User: The target is a bacterial toxin of the RelE/ParE family, from a type II toxin-antitoxin system.

Target sequence: MVAELIIAPEAQQDVDEAYYWYENRRLGLGEEFLGCVDACIQAICRMPELHSKVHEEYRRALVRRFPYAIFYEYTGGKVTVYCIFHASRDPKKWRNRLV

Starting minibinder: QKVKVYYDPNSGGLPWYLEIDDKLYNPEDESLENLKKDLEAIKAHIDFNKKMVEEYKNKDEKLYKIFLRMYEMDKETYELYKKLVEKKEKEEGQ

This is the structural model for those sequences.
């Protein structure tokens, strides 16, 4: 069990932006997206070392059904979620936040 | 074995991921429709990471290796979910 879960403010903003984008496409789709994101975060917290490191201490988990990935670190019993990115995310934003 | 799925060797067989030896942990997400959505999502990741591999090849070795690693991981995941879809389609007669 993870002792602490931290979601960076920028990651919360990532989720908020995606939620409204999906709601604008179809009422209720944002709620489906949030459910899949929540399930992904809960799975990370149950098994934070399940996902291999992709760069330094960063690990990546894929959100089911939606083309989003969650980037996080697990250190000292703490999960820190840094980014929740769409697959076609601007590479500059990717670099600025993870490299 | 009904379906083979490859996870990180450190997997404990928990409910959000497919696993070797028949341990299912996403029963609400096993519908054919949802598995097809998973394939589409994984394909989007593959396409993006492939573009980034090409973009950074011979320009930034560090980024090239990071995107290449993710690209290879996603291709493996895609093949596993493709087999799940094929199996599900066969079972449903569609």
């Amino acid at each position: 069990m993870v002792a602490e879960l931290i979601i960076a403010p920028e990651a919360q903003q990532d989720v908020d932006e995606a939620y409204y984008w999906y709601e604008n496409r179809r009422l209720g789709l944002g709620e489906e997206f949030l459910g899949c994101v929540d399930a992904c975060i809960q799975a990370i917290c149950r098994m934070p070392e399940l996902h291999s490191k992709v760069h330094e201490e960063y690990r990546r988990a894929l959100v089911r059904r939606f083309p989003y990935a969650i980037f996080y670190e697990y250190t000292g019993g703490k999960v820190t979620v840094y980014c929740i990115f769409h697959a076609s995310r601007d590479p500059k934003k990717w670099r600025n936040r993870l490299v | 074995q009904k379906v083979k799925v490859y996870y990180d060797p450190n997997s404990g067989g928990l409910p959000w991921y497919l696993e070797i030896d028949d341990k299912l942990y996403n029963p609400e997400d096993e519908s054919l429709e949802n598995l097809k959505k998973d394939l589409e999502a994984i394909k989007a990741h593959i396409d993006f990471n492939k573009k980034m591999v090409e973009e950074y090849k011979n320009k930034d070795e560090k980024l090239y290796k990071i995107f290449l690693r993710m690209y290879e991981m996603d291709k493996e995941t895609y093949e596993l979910y493709k087999k799940l879809v094929e199996k599900k389609e066969k079972e449903e007669g569609q």

Model: All structures and effects on binding here are computed predictions, not measurements.

User: What does H45M do to the binder?

Model: Predicted affinity is lower. Met45, in the first helix, touches the same target residues as His45: Leu62, Pro67, Tyr68, Ala69 and Ala87. However, the binder shifts, and its Asp38 stops packing against the target's Arg65. A flexible chain may brace this site less well than a compact ring. The start remains the working design.

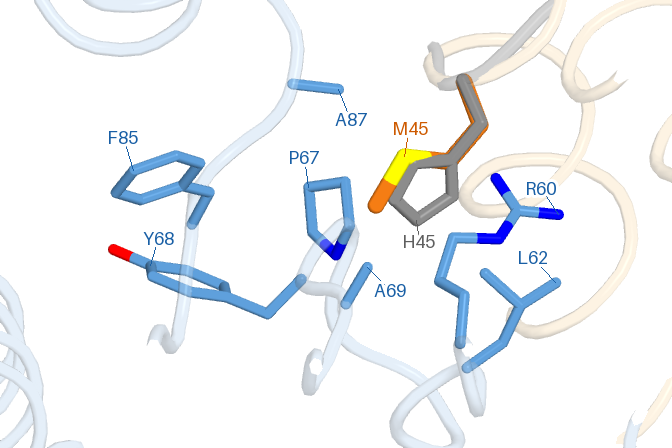
H45M near the target's Leu62, Pro67 and Ala87, with the old side chain gray, the new one orange and target residues blue. Dashes in these pictures mark polar contacts in a single prediction; the discussion ignores those that don't recur across predictions.

User: How about N34Q, earlier in that helix?

Model: It ranks far worse. Asn34 rests against the target's Arg65, whereas the glutamine variant has no reliable docked position. One extra methylene may be too much, though no contacts are available to confirm that.

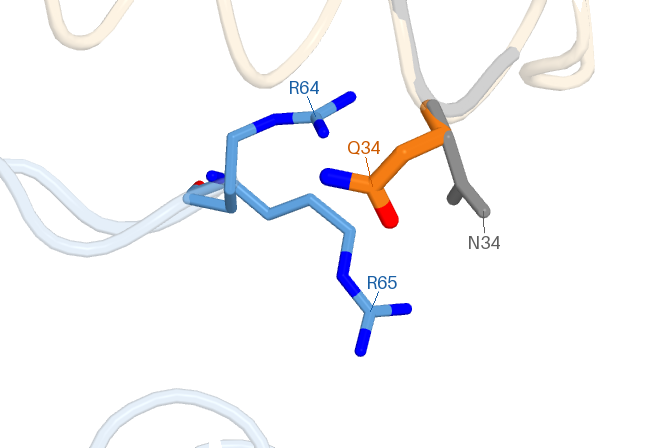
N34Q overlaid beside the target's Arg64 and Arg65.

User: And D38R, L63K and F67Y together?

Model: The trio is predicted to be very harmful, leaving the placement uncertain. The binder's Asp38 forms a salt bridge with the target's Arg64 and a hydrogen bond to the backbone of Arg65. In the second helix, Leu63 and Phe67 lie against the target's Arg95 and Trp94, respectively. Two new positive charges facing arginines could cause repulsion, but no single swap can be blamed.

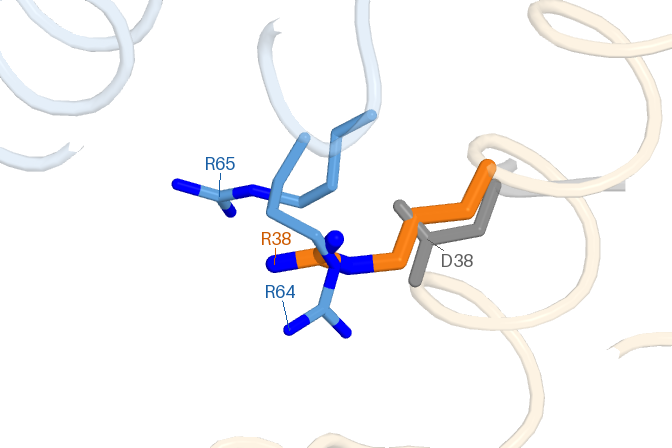
D38R overlaid beside the target's Arg64 and Arg65.

User: What happens with M52D?

Model: Predicted affinity is much lower. Met52, in the first helix, packs against the target's Pro91, which aspartate only grazes. The binder moves, losing packing between its Asp38 and the target's Arg65, and between its Lys62 and the target's His55. A negative charge probably sits poorly beside the nonpolar proline ring.

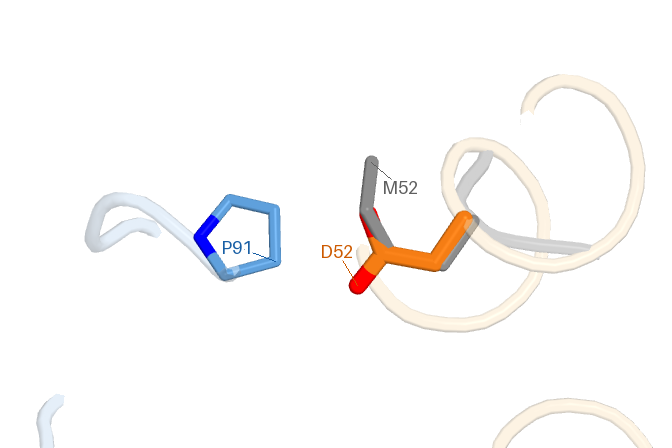
M52D beside the target's Pro91.

User: What about H45Y?

Model: This ranks far worse, and no dependable complex emerges. Tyrosine keeps a ring but is larger than histidine, so it may not fit among the target's Leu62, Pro67 and Ala87. Together with the methionine result, that suggests a site selective about shape. The working design is still the start.

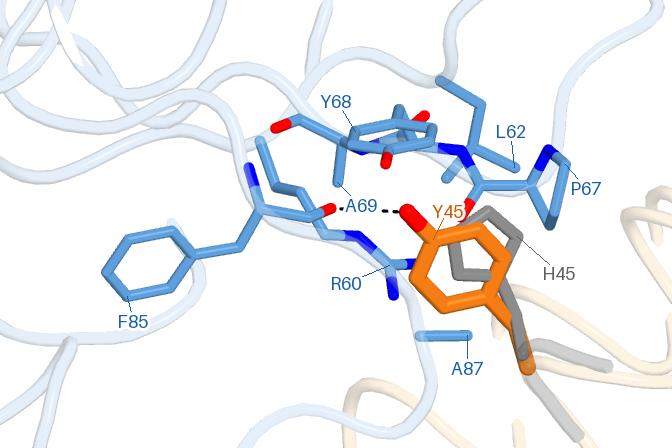
H45Y near the target's Leu62, Pro67, Tyr68 and Ala87.

User: How do Y6S, L14G and L24A fare together?

Model: Predicted affinity is higher, and all three enter the working design. None of the old residues holds a steady target contact, nor do the new Gly14 and Ala24 in the loops. Ser6, in the first strand, now hydrogen-bonds to the target's Glu4 and pairs backbone to backbone with Leu5 and Ile7. The binder repositions, bringing its Val3 against the target's Val2, Glu4 and Leu5. Removing the bulky tyrosine plausibly lets the two strands meet, although this step cannot separate the swaps.

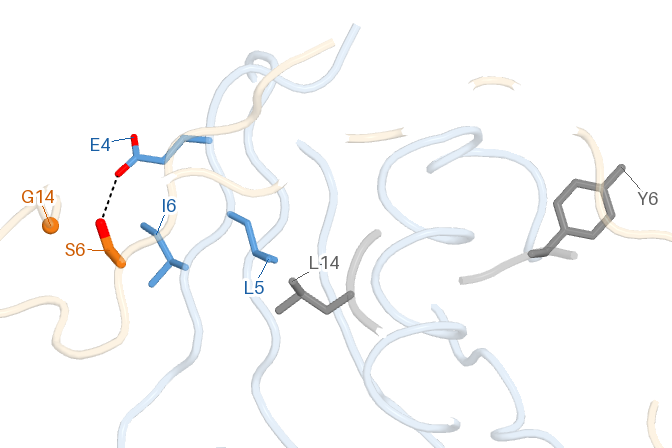
Y6S and L14G, with the old binder overlaid, and the target's Glu4, Leu5 and Ile6.

User: From there, what do K4I, D38R and I66R do?

Model: They rank far worse, with no trustworthy binding arrangement. In the working design, Lys4 pairs with the backbone of the target's Ala3 and Leu5, Asp38 engages its Arg64 and Arg65, and Ile66 lies against its His55 and Trp94. Reversing the charge at 38 is again suspect, but so is putting a charge into the aromatic contact at 66.

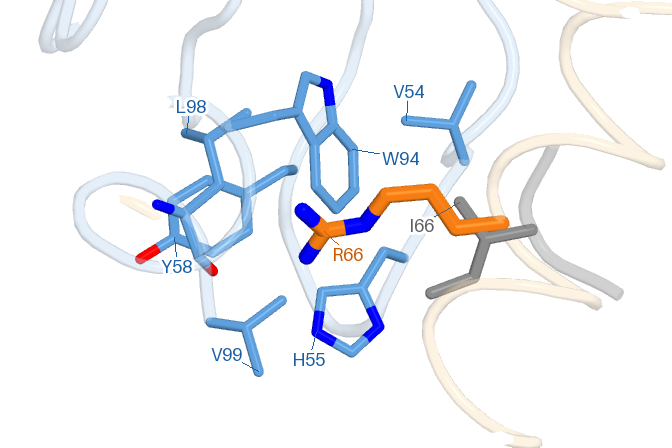
I66R overlaid near the target's Val54, His55 and Trp94.

User: What about S6L, Y25E and R69F?

Model: Predicted affinity is far lower, and the docking is unresolved. Leucine cannot make Ser6's side-chain hydrogen bond to the target's Glu4. The other swaps replace Tyr25, a loop residue bonded to the target's Arg64, and Arg69, which bonds to the target's Lys53 backbone and touches Val54. Renewed bulk at 6 may disturb strand pairing, but the individual costs are unknown.

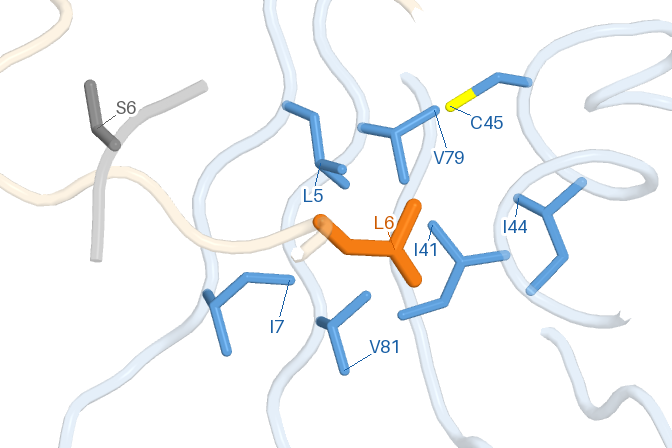
S6L overlaid near the target's Leu5, Ile7 and Ile41.

User: And E30L, D38P and I66T?

Model: This set is predicted to be very harmful and yields no convincing complex. The binder's Glu30, in a loop, only brushes the target's Arg64. Proline at 38 removes the carboxylate and could distort the helix, while threonine at 66 offers the target's His55 and Trp94 less nonpolar surface. Any of the three could contribute.

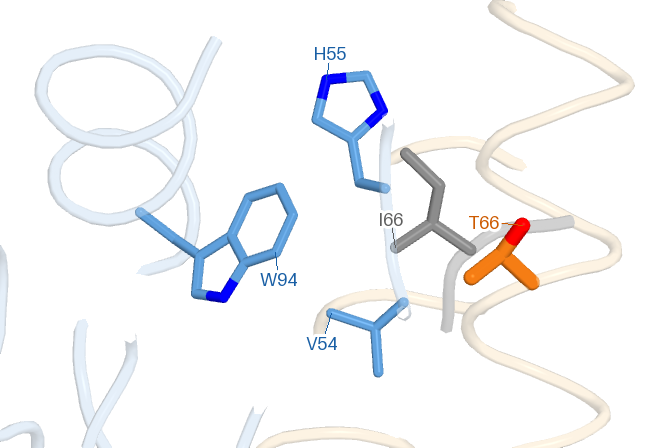
I66T overlaid near the target's Val54, His55 and Trp94.

User: What does F67E do alone?

Model: It ranks far worse, with the binder's position left in doubt. Phe67 packs against the target's Trp94, and glutamate replaces that aromatic surface with a charge that is costly to bury. This patch appears to need a nonpolar partner.

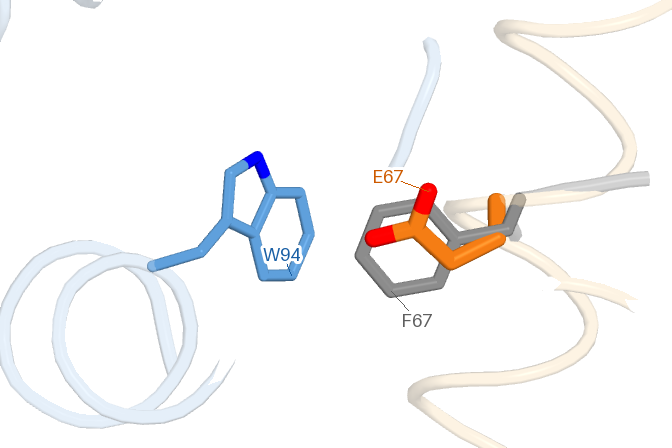
F67E overlaid beside the target's Trp94.

User: How about D21Y, F67Y and M70A?

Model: Predicted affinity is much lower. The binder's Met70 fills the space among the target's Val54, Arg60, Phe71 and Trp94, whereas alanine scarcely reaches Arg60. Tyr67 lies against the target's Pro91 instead of Trp94. In the loop, Tyr21 keeps the backbone bond to the target's Arg46 and adds packing on Gln42. Contacts gained elsewhere, including a bond from the binder's His45 to the target's Arg60, do not compensate. The vacated methionine site is a likely cause, though not an isolated one.

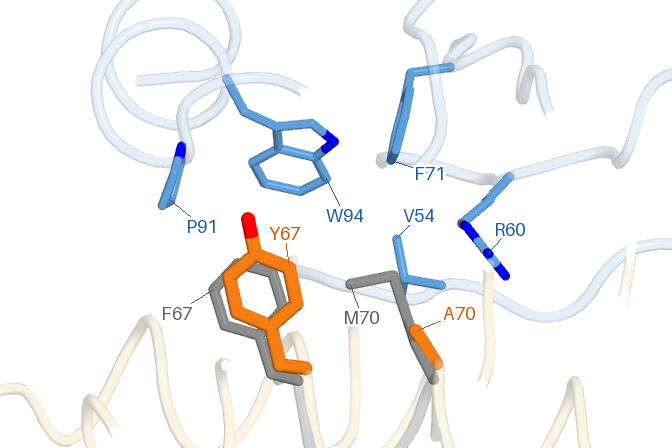
M70A and F67Y near the target's Val54, Arg60, Phe71, Pro91 and Trp94.

User: What comes of A41V, Y56H and R69S?

Model: The combination ranks far worse and has no reliable placement. Ala41 sits against the target's Phe66 and Pro67, where branched valine may be crowded. Histidine has less surface than Tyr56 to offer the target's Pro91, and serine is probably too short to reproduce Arg69's bond to the target's Lys53 backbone. Their effects cannot be separated.

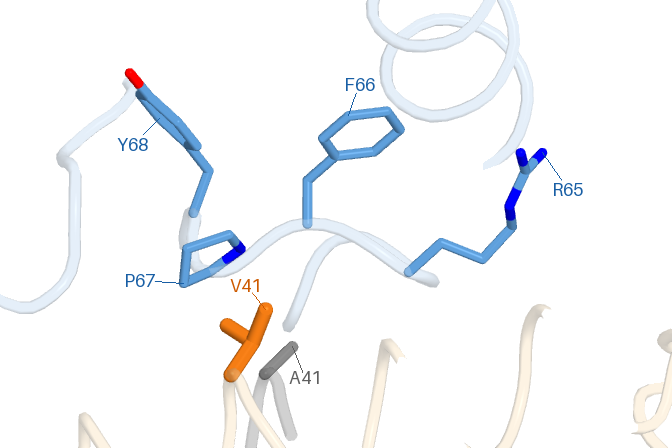
A41V overlaid near the target's Arg65, Phe66 and Pro67.

User: And D38A by itself?

Model: It is predicted to be very harmful. Alanine makes no lasting target contact, giving up both the Arg64 salt bridge and the Arg65 backbone bond. The binder shifts, its Ser6 loses the bond to the target's Glu4, and its Tyr25 and Tyr81 lose a bond and packing, respectively, with Arg64. A polar side chain at 38 seems to position the wider interface.

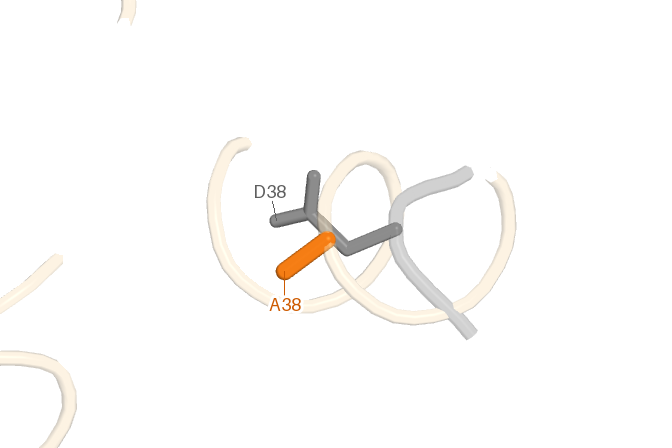
D38A with the old binder overlaid, and no target residue close enough to draw.

User: What about M52N?

Model: This is predicted to be harmless, ranking about the same, and the working design keeps Met52. Asparagine has no steady contact with the target's Pro91, so that packing looks dispensable here. Aspartate's earlier penalty may therefore reflect its charge, although that swap was made on the starting design.

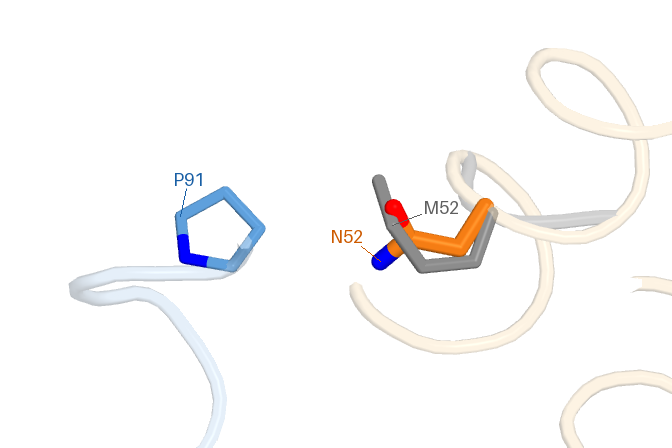
M52N with the target's Pro91.

User: How does N49Y fare?

Model: Predicted affinity is far lower. Asn49, in the first helix, just grazes the target's Arg60, and tyrosine adds only glancing contact with Phe71 and Trp94. Meanwhile, the binder's Met70 and Tyr81 stop packing on the target's Arg60 and Arg64, respectively. The ring may intrude on space that Met70 uses better.

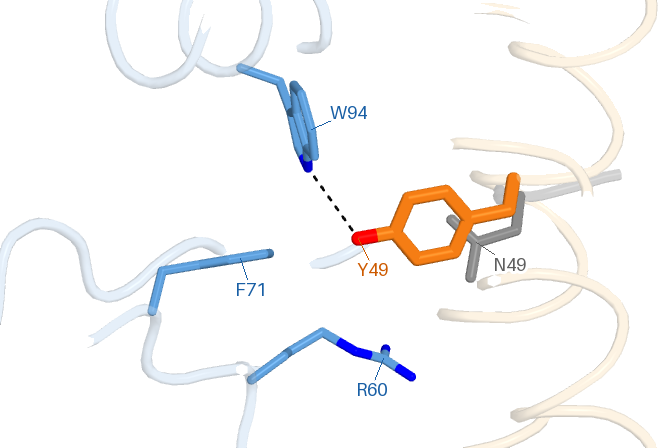
N49Y near the target's Arg60, Phe71 and Trp94.

User: And K4S, I20P and D38S?

Model: They rank about the same and are not carried forward. Ser4 still bonds to the backbone of the target's Ala3 and Leu5. Pro20 gives up Ile20's packing on the target's Cys45 and Arg46, and nearby contacts loosen, while the binder's Trp16 gains the target's Ile7 and Ile41. Ser38 loses the salt bridge but, unlike alanine, retains the bond to the target's Arg65 backbone. That bond may matter more than the charge, though the accompanying swaps could mask a cost.

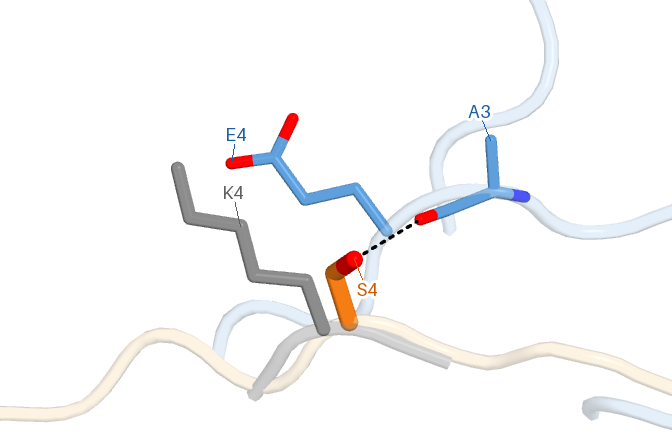
K4S beside the target's Ala3 and Glu4.

User: What does Y25V do?

Model: It is predicted to be helpful and joins the working design. Tyr25 packs against and hydrogen-bonds to the target's Arg64, while valine has no steady target contact. The binder's Val3 also loses the target's Leu5. These losses do not explain the improvement, although the binder's Glu30 now forms a salt bridge with Arg64, which might contribute.

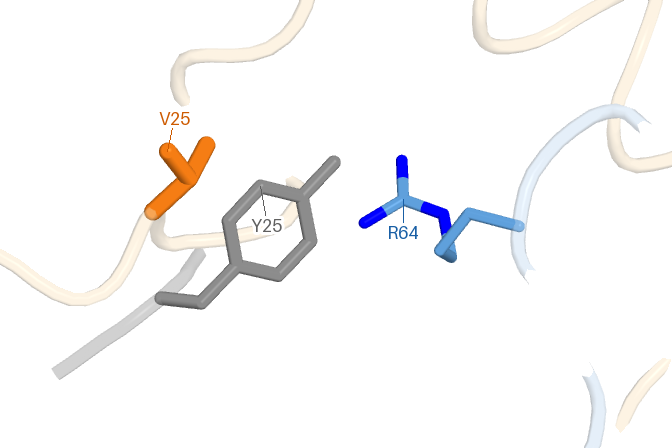
Y25V with the target's Arg64.

User: Which design comes out best overall?

Model: The one carrying Y6S, L14G, L24A and Y25V. It ranks far better than the start, and its interface is confidently predicted.

Final sequence: QKVKVSYDPNSGGGPWYLEIDDKAVNPEDESLENLKKDLEAIKAHIDFNKKMVEEYKNKDEKLYKIFLRMYEMDKETYELYKKLVEKKEKEEGQ

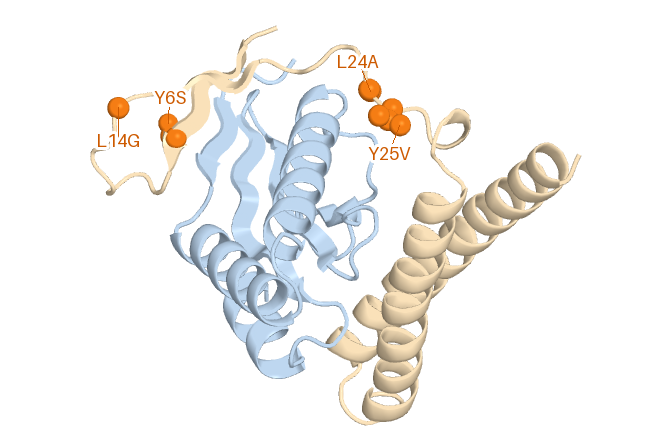
The final complex, with the target pale blue, the binder pale orange and side chains that differ from the start as orange spheres.

User: What does this target want from a binder?

Model: The predictions favor a strand paired with the target's Ala3 to Ile7, apparently helped by a small polar residue at binder position 6. In the first helix, they favor Asn34 against the target's Arg65, a residue at 38 that can bond to that arginine's backbone, and compact His45 beside the target's Pro67. In the second, they favor nonpolar side chains at 66, 67 and 70 over the target's Val54, His55, Phe71, Pro91 and Trp94, with the clearest evidence for Phe67. Valine is preferred to tyrosine at 25.

They disfavor glutamine at 34, alanine at 38, methionine or tyrosine at 45, tyrosine at 49, and negative charge at 52 or 67. Positive charge facing the target's arginines and a shortened side chain at 70 also look risky, though both appear only in combined swaps.